Substitutions in a minibinder against ethanolamine-phosphate cytidylyltransferase

The target is ethanolamine-phosphate cytidylyltransferase from Rhodobacterales, possibly just one domain of it.

Target sequence: MTTVFTEGVFDLLHANHLRLLSEARAMGTRLIVGVTPDEDAIAYKRRPILTLPERMDHVRATGMADLVVECPTMFGAHLSADFLDRHGIGLVVYGGTGWEDFYRVPIARGIFRRVPYHAGISTSMILARIAERGEGDSKH

Starting binder sequence: MSEKAKENFKSFVRANFDALKRLNKEGEGELEIIVLFFASLLGFIEIYGDKEDAEEVFEEFKEDADSEEDRRLVELVFDEIREVFEDR

Predicted starting complex, target first:
Amino acid sequence: MTTVFTEGVFDLLHANHLRLLSEARAMGTRLIVGVTPDEDAIAYKRRPILTLPERMDHVRATGMADLVVECPTMFGAHLSADFLDRHGIGLVVYGGTGWEDFYRVPIARGIFRRVPYHAGISTSMILARIAERGEGDSKH
Amino acid sequence: MSEKAKENFKSFVRANFDALKRLNKEGEGELEIIVLFFASLLGFIEIYGDKEDAEEVFEEFKEDADSEEDRRLVELVFDEIREVFEDR
């Protein structure tokens, strides 16, 4: 009976993202995934490689989410009570550290949980493996 | 993997390759982007699937490729996934 919410940019899903989604799903009976709009991702980091519709389609295709939404804009810089109430969200899960101000409403409600990521498969590790294989030929 | 998980994996593979084809047509299909798509597919298989079922899906996509260029892209990604499984 618990609707779980987690959010992220989800630009080119990898094992750590999939583990987060799986763990979040297991913490409740329904999972809503919010995908960060391009403007918000650019404002704090960089332009995603994939478009917002593409990133949402990837999350849907995992089969882990019961609903995929565009994450609320970060104008005002926090996850609002109205958003949580509208969707009946009973648990918010984040796979990292920081962002206490963004999550202040679920924190104050006692419905916020951090889950650690293991640094298993990473983009850097995969790029290193590919570079290792192509070391003798840089033409293509 | 279950029938539902296999269906989800097919959808995931399709979404990945649709995005990669768009990026490739726009001149953005660099090796680094291909590697990121490969990592995405590998992560799905590691968590939800197995090697034999994944191979079946990969052969379907290779057979369904619309062009020789698409087929080579599919082969490149799937060959890299196979090599990672051998090293694990």

All structures and binding outcomes here were computed, not measured.

The first variant put tyrosine in place of the binder's Phe12, valine in place of Ala19 and aspartate in place of Glu80. Phe12 had rested against target Leu13, Ala61 and Thr62, Ala19 had grazed target Leu50, Glu54 and His58, and Glu80 had touched target Ile130 and formed a salt bridge with Arg133. Predicted affinity decreased sharply, and the starting design remained the parent sequence. No reliable complex emerged. A buried hydroxyl, a crowded valine or a shortened acid could each have been responsible.

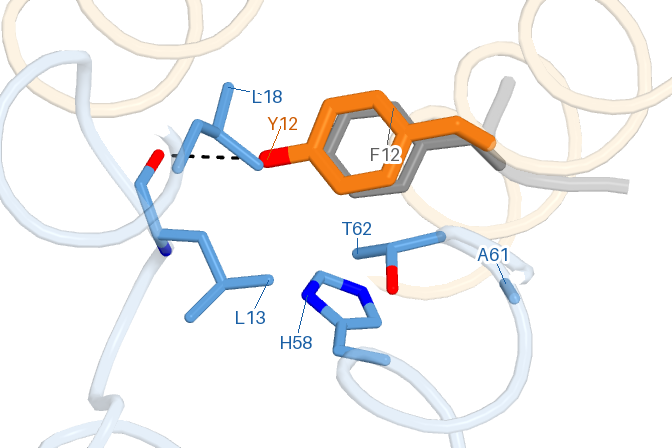
Tyrosine in place of Phe12 near target Leu13, Ala61 and Thr62, with the old side chain gray, the new one orange and target residues blue. In every panel, a dashed line is a polar contact in that particular model; a bond that most other predictions lack is treated as absent in the text.

The next variant had glycine in place of binder Arg22, a first-helix residue that lay against target Glu54 and formed a salt bridge with it. This was predicted to weaken binding greatly and was dropped. The binder could no longer be placed with certainty, probably because glycine removed the charge pair and also favors helices poorly.

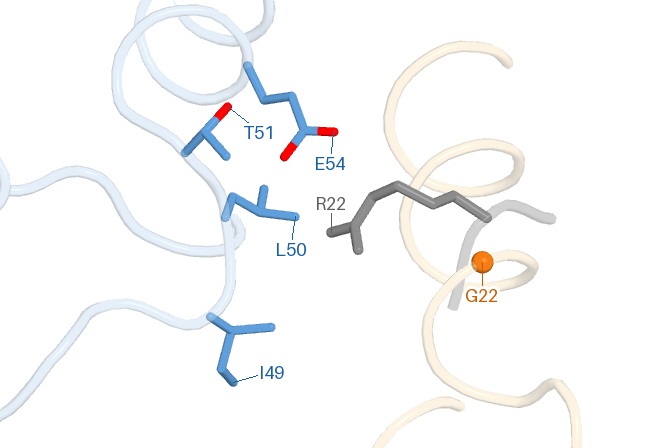
Glycine in place of Arg22, with target Ile49, Leu50, Thr51 and Glu54.

In the binder's second helix, glycine went in place of Ala39 and glutamate in place of Gly43. Ala39 had lightly touched target His14 and Ile126, and Gly43 had just reached target Ala15 and Leu18. The pair was expected to hurt badly, so the parent sequence stayed. There was no dependable structure to inspect, but a long, charged glutamate may not have fitted where the helix approached the target so closely, and the new glycine may have loosened the helix.

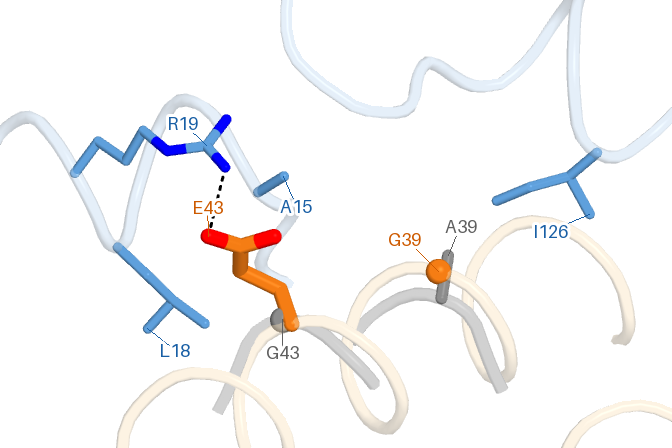
Glycine in place of Ala39 and glutamate in place of Gly43, with target Ala15, Leu18, Arg19 and Ile126.

Serine in place of binder Ala19 came together with tyrosine in place of Phe44. The alanine had sat loosely by target Leu50, Glu54 and His58, and the phenylalanine against target Leu18 and Thr62. Predicted affinity increased, and this became the parent sequence. Ser19 hydrogen-bonded to target Glu54 and His58, whereas Tyr44 only brushed its neighbors and binder Glu83 lost its close packing with target Arg133. A small hydroxyl between two polar side chains seemed the likelier source of the gain, though it was not tested alone.

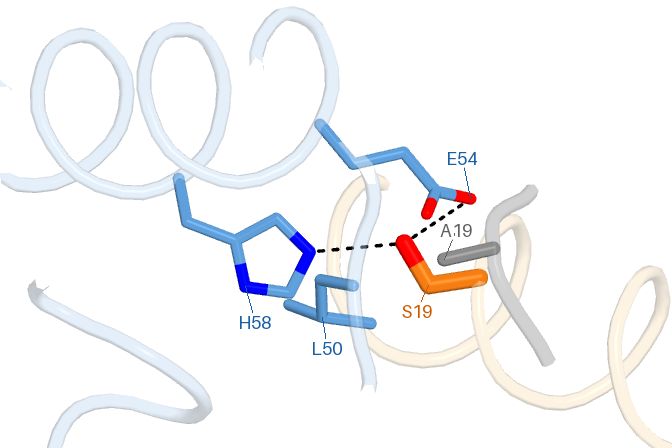
Serine in place of Ala19, with target Leu50, Glu54 and His58.

Threonine was then tried in place of binder Ser19, the hydrogen-bond partner of target Glu54 and His58. It was predicted to be very harmful and was not kept. The model gave no trustworthy binding arrangement. Threonine retains the hydroxyl but adds a methyl branch, so the site probably lacked room. The earlier variant containing the similarly branched valine was consistent with that.

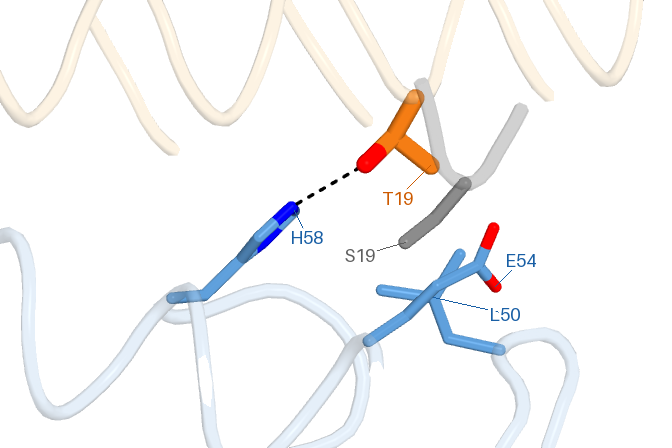
Threonine in place of Ser19, with target Leu50, Glu54 and His58.

Another variant placed asparagine in place of binder Ala39, which had only marginal contact with target Ile126. This was predicted to strengthen binding and joined the parent sequence. Asn39 now lay firmly against Ile126, suggesting that the larger side chain filled space that alanine had left empty.

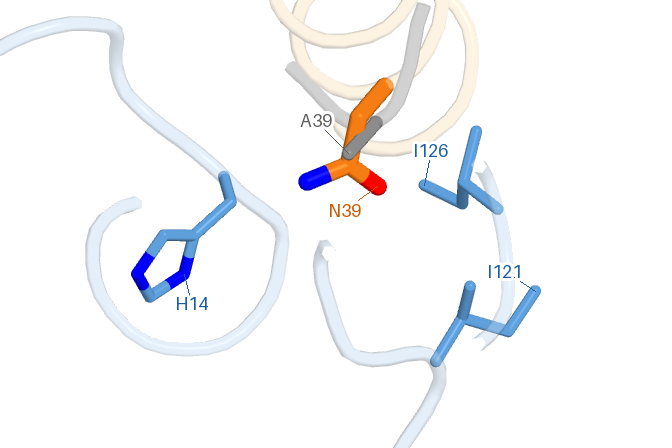
Asparagine in place of Ala39, with target His14, Ile121 and Ile126.

Phenylalanine in place of binder Arg22 revisited the residue paired with target Glu54. Predicted affinity fell steeply, and arginine was retained. No convincing complex was obtained. Since both a tiny and a bulky uncharged residue had fared badly here, the lost salt bridge was the simplest shared explanation.

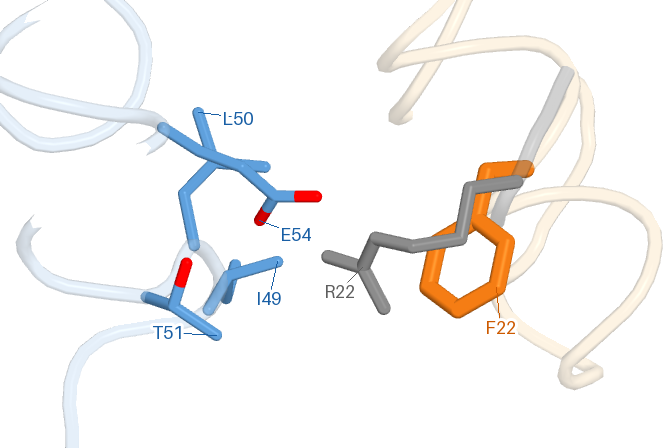
Phenylalanine in place of Arg22, with target Ile49, Leu50, Thr51 and Glu54.

Three second-helix substitutions followed: lysine in place of Leu36, valine in place of Phe37 and serine in place of Gly43. Leu36 had contacted target Leu12 and Thr123, Phe37 had also met Leu12, and Gly43 had skimmed target Ala15 and Leu18. The set was expected to help, and all three were carried forward. Lys36 lay along target Leu12 and Ile49, presumably using its hydrocarbon stem, and Ser43 settled against target Ala15. Val37 hardly reached Leu12, while binder Leu31 and Ile47 lost contact with target Ile130 and Leu18, respectively. With such mixed changes, no one substitution could be credited.

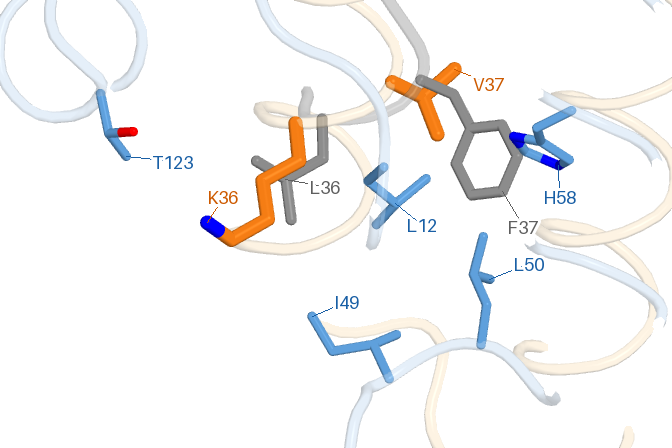
Lysine in place of Leu36 and valine in place of Phe37, with target Leu12, Ile49, Leu50, His58 and Thr123.

In the binder's fourth helix, isoleucine went in place of Val84, which had grazed target Arg129. Predicted affinity was essentially unchanged, and the parent sequence kept valine. Ile84 made fuller contact with Arg129, and binder Asp87 gained a salt bridge to it. These contacts may have been too exposed to add much.

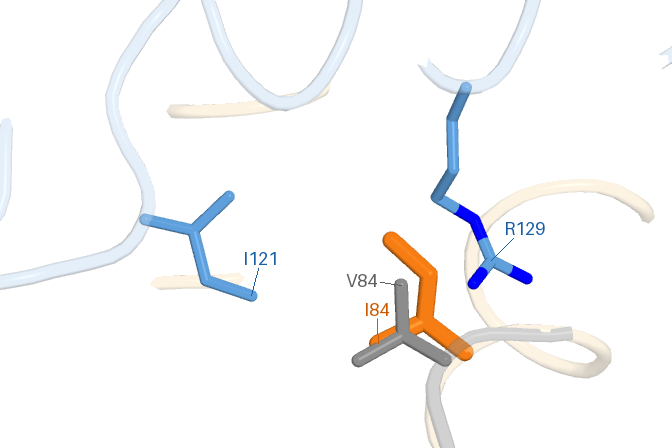
Isoleucine in place of Val84, with target Ile121 and Arg129.

The next variant combined valine in place of binder Ala15, isoleucine in place of Phe38 and leucine in place of Phe85. Ala15 had touched target His58 and made a backbone hydrogen bond to it, Phe38 had rested on target Ile126, and Phe85 had no lasting target contact. Together they were predicted to strengthen binding, giving a new parent sequence. Val15 kept the His58 interactions and extended to target Asp57 and Ala61, Ile38 still met Ile126, and Leu85 stayed off the interface. Binder Asn39 and Ser43 gained hydrogen bonds to the backbone of target Ile121 and Ala15, respectively, and Ser43 also reached target His14. Both helices may have seated more snugly, but the individual contributions were not separated.

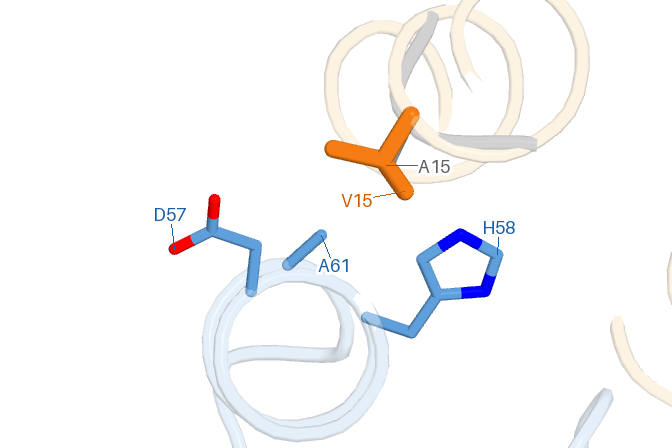
Valine in place of Ala15, with target Asp57, His58 and Ala61.

Asparagine in place of binder Ser11 was paired with phenylalanine in place of Leu76. Ser11 had contacted target Ala61, while Leu76 had no consistent partner. The pair was predicted to be harmless, with no advantage, and was left behind. Phe76 reached target Ile130, but Asn11 only brushed Ala61 and binder Ser43 lost contact with target His14. Small gains and losses may have cancelled.

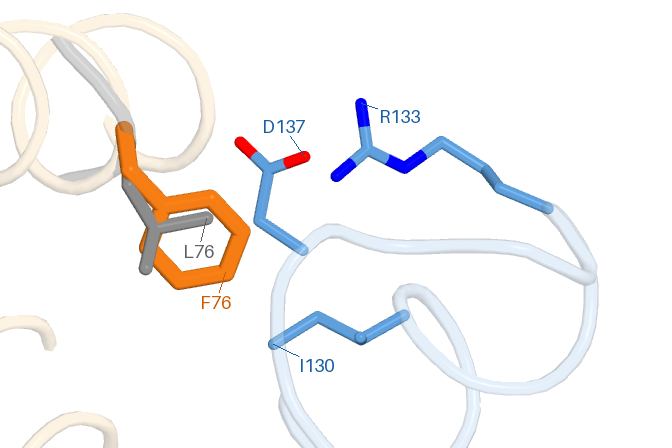
Phenylalanine in place of Leu76, with target Ile130, Arg133 and Asp137.

Alanine in place of binder Ile47 was then combined with isoleucine in place of Val84. Ile47 had covered target Ala15, Leu18 and Arg19, and Val84 by now sat against target Arg129. Predicted affinity held about level, so the parent sequence stood. Ala47 made no persistent contact, Ile84 stayed on Arg129, and binder Tyr44 gained contact with target Leu18. That may have compensated, or Ile47 may have mattered less than its contacts suggested.

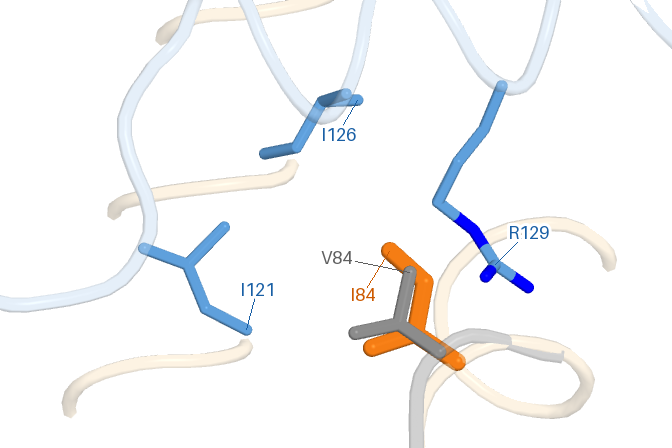
Isoleucine in place of Val84, with target Ile121, Ile126 and Arg129.

Asparagine in place of binder Ser11, the neighbor of target Ala61, was also tried alone. It was expected neither to help nor to hurt and was not adopted. Asn11 kept the Ala61 contact, so either small polar residue apparently served.

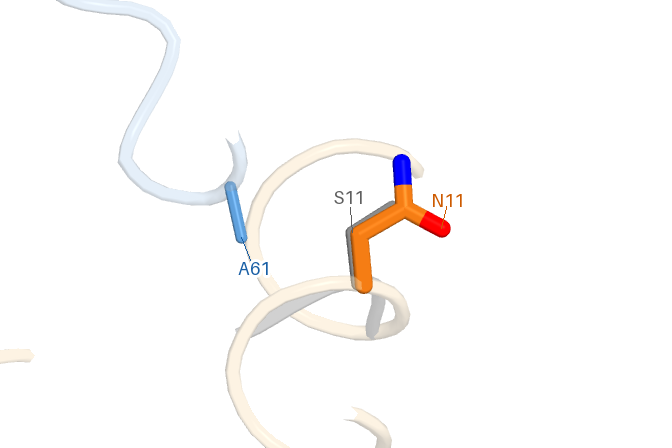
Asparagine in place of Ser11, with target Ala61.

A further variant had valine in place of binder Phe12, aspartate in place of Asn16 and methionine in place of Ile38. Phe12 had lain against target Leu13, Ala61 and Thr62, Asn16 against target His58, and Ile38 against target Ile126. This was predicted to weaken binding severely and was discarded. Without a credible complex the cause was uncertain. Valine may have left a cavity where the ring had been, or aspartate may have brought an unwelcome charge to a target helix already bearing Glu54 and Asp57.

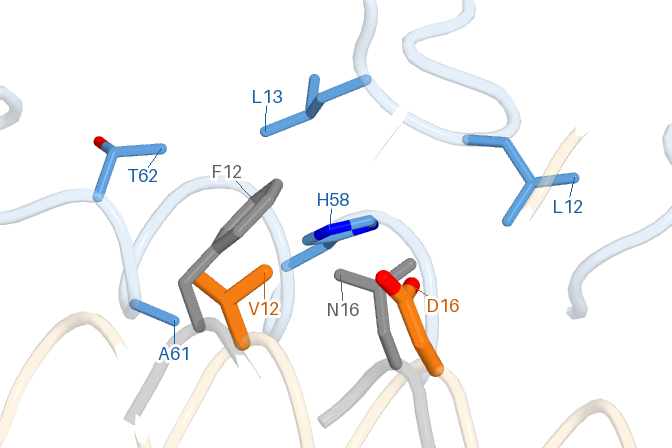
Valine in place of Phe12 and aspartate in place of Asn16, with target Leu12, Leu13, His58, Ala61 and Thr62.

Methionine in place of binder Leu42, phenylalanine in place of Tyr44 and glutamine in place of Arg88 came next. Leu42 and Arg88 had both contacted target Ile121, and Tyr44 had lightly touched target Leu18 and Thr62. Predicted affinity hardly moved, and none was kept. Met42 spanned target Ile121 and Ile126, and binder Asn8 reached target Thr62, but Phe44 and Gln88 made only glancing contacts. Binder Ser43 lost its contact with target His14 and its hydrogen bond to target Ala15, perhaps offsetting the gains. The result also hinted that the Tyr44 hydroxyl was dispensable.

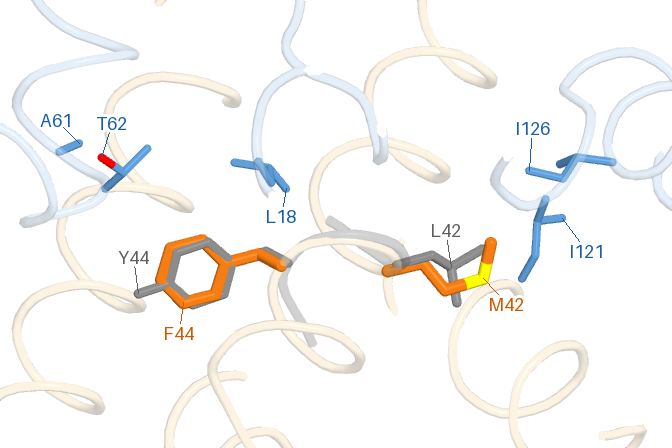
Methionine in place of Leu42 and phenylalanine in place of Tyr44, with target Leu18, Ala61, Thr62, Ile121 and Ile126.

Valine went in place of binder Asn16, which had leaned on target His58. The substitution was predicted to be harmless but no improvement, leaving the parent sequence as it was. Val16 still met His58, binder Tyr48 gained contact with target Thr62, and binder Ser11 lost target Ala61. Position 16 apparently did not need an amide.

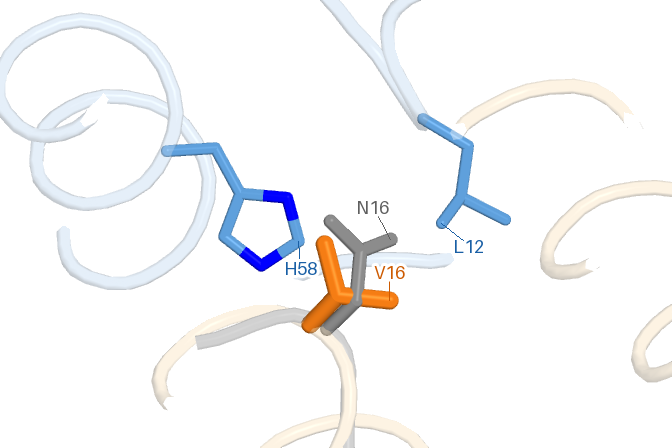
Valine in place of Asn16, with target Leu12 and His58.

Leucine was tried in place of binder Phe58, a third-helix residue with no regular target contact. Predicted affinity stayed much the same, and phenylalanine was retained. Leu58 also stayed clear of the target, which probably explained the lack of effect.

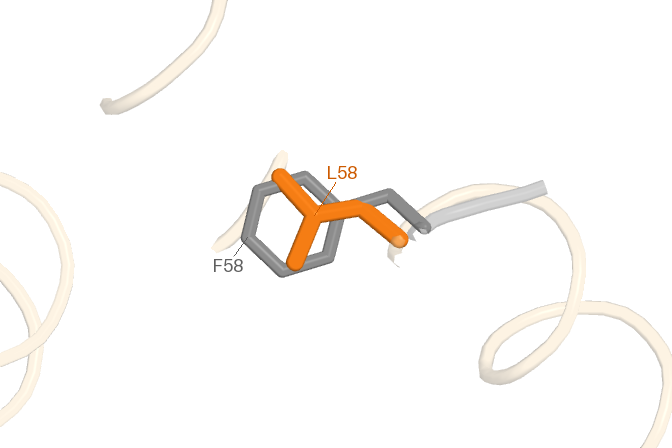
Leucine in place of binder Phe58, with no target residue close enough to be drawn.

The best design overall carried Val15, Ser19, Lys36, Val37, Ile38, Asn39, Ser43, Tyr44 and Leu85. It was predicted to bind far more strongly than the starting design, with a confidently modelled interface.

Final binder sequence: MSEKAKENFKSFVRVNFDSLKRLNKEGEGELEIIVKVINSLLSYIEIYGDKEDAEEVFEEFKEDADSEEDRRLVELVFDEIREVLEDR

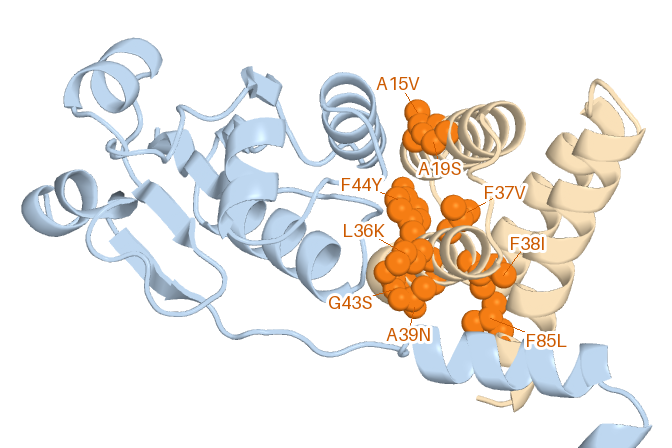
The whole final complex, with the target pale blue, the binder pale orange and side chains that differ from the start as orange spheres.

Along the binder's first helix, the predictions favored a positive charge at 22 for target Glu54 and a small, unbranched serine at 19 for target Glu54 and His58. These had the clearest evidence from single substitutions. The best design also kept Phe12 against target Leu13, Ala61 and Thr62, and used Val15 to cover target Asp57, His58 and Ala61.

Along the second helix, the predictions favored asparagine at 39 and, within a combination, serine at 43, both polar residues able to hydrogen-bond to the target backbone, as Ser40 and Tyr48 also did. Around them, hydrophobic Leu31, Val35, Ile38 and Leu42 covered the target stretch from Ile121 to Ile130, and Lys36 lay along target Leu12 and Ile49. In the fourth helix, acidic Glu80 and Asp87 paired with target Arg129, and Glu80 also with Arg133. Positions 11, 16, 58 and 84 tolerated the alternatives tried without predicted gain.

The predictions argued most directly against losing the charge at binder position 22 or adding a branch at 19. Tyrosine or valine at 12, aspartate at 16 or 80, methionine at 38, glycine at 39 and glutamate at 43 also warranted caution, although each appeared only in a combination, where the blame could not be assigned.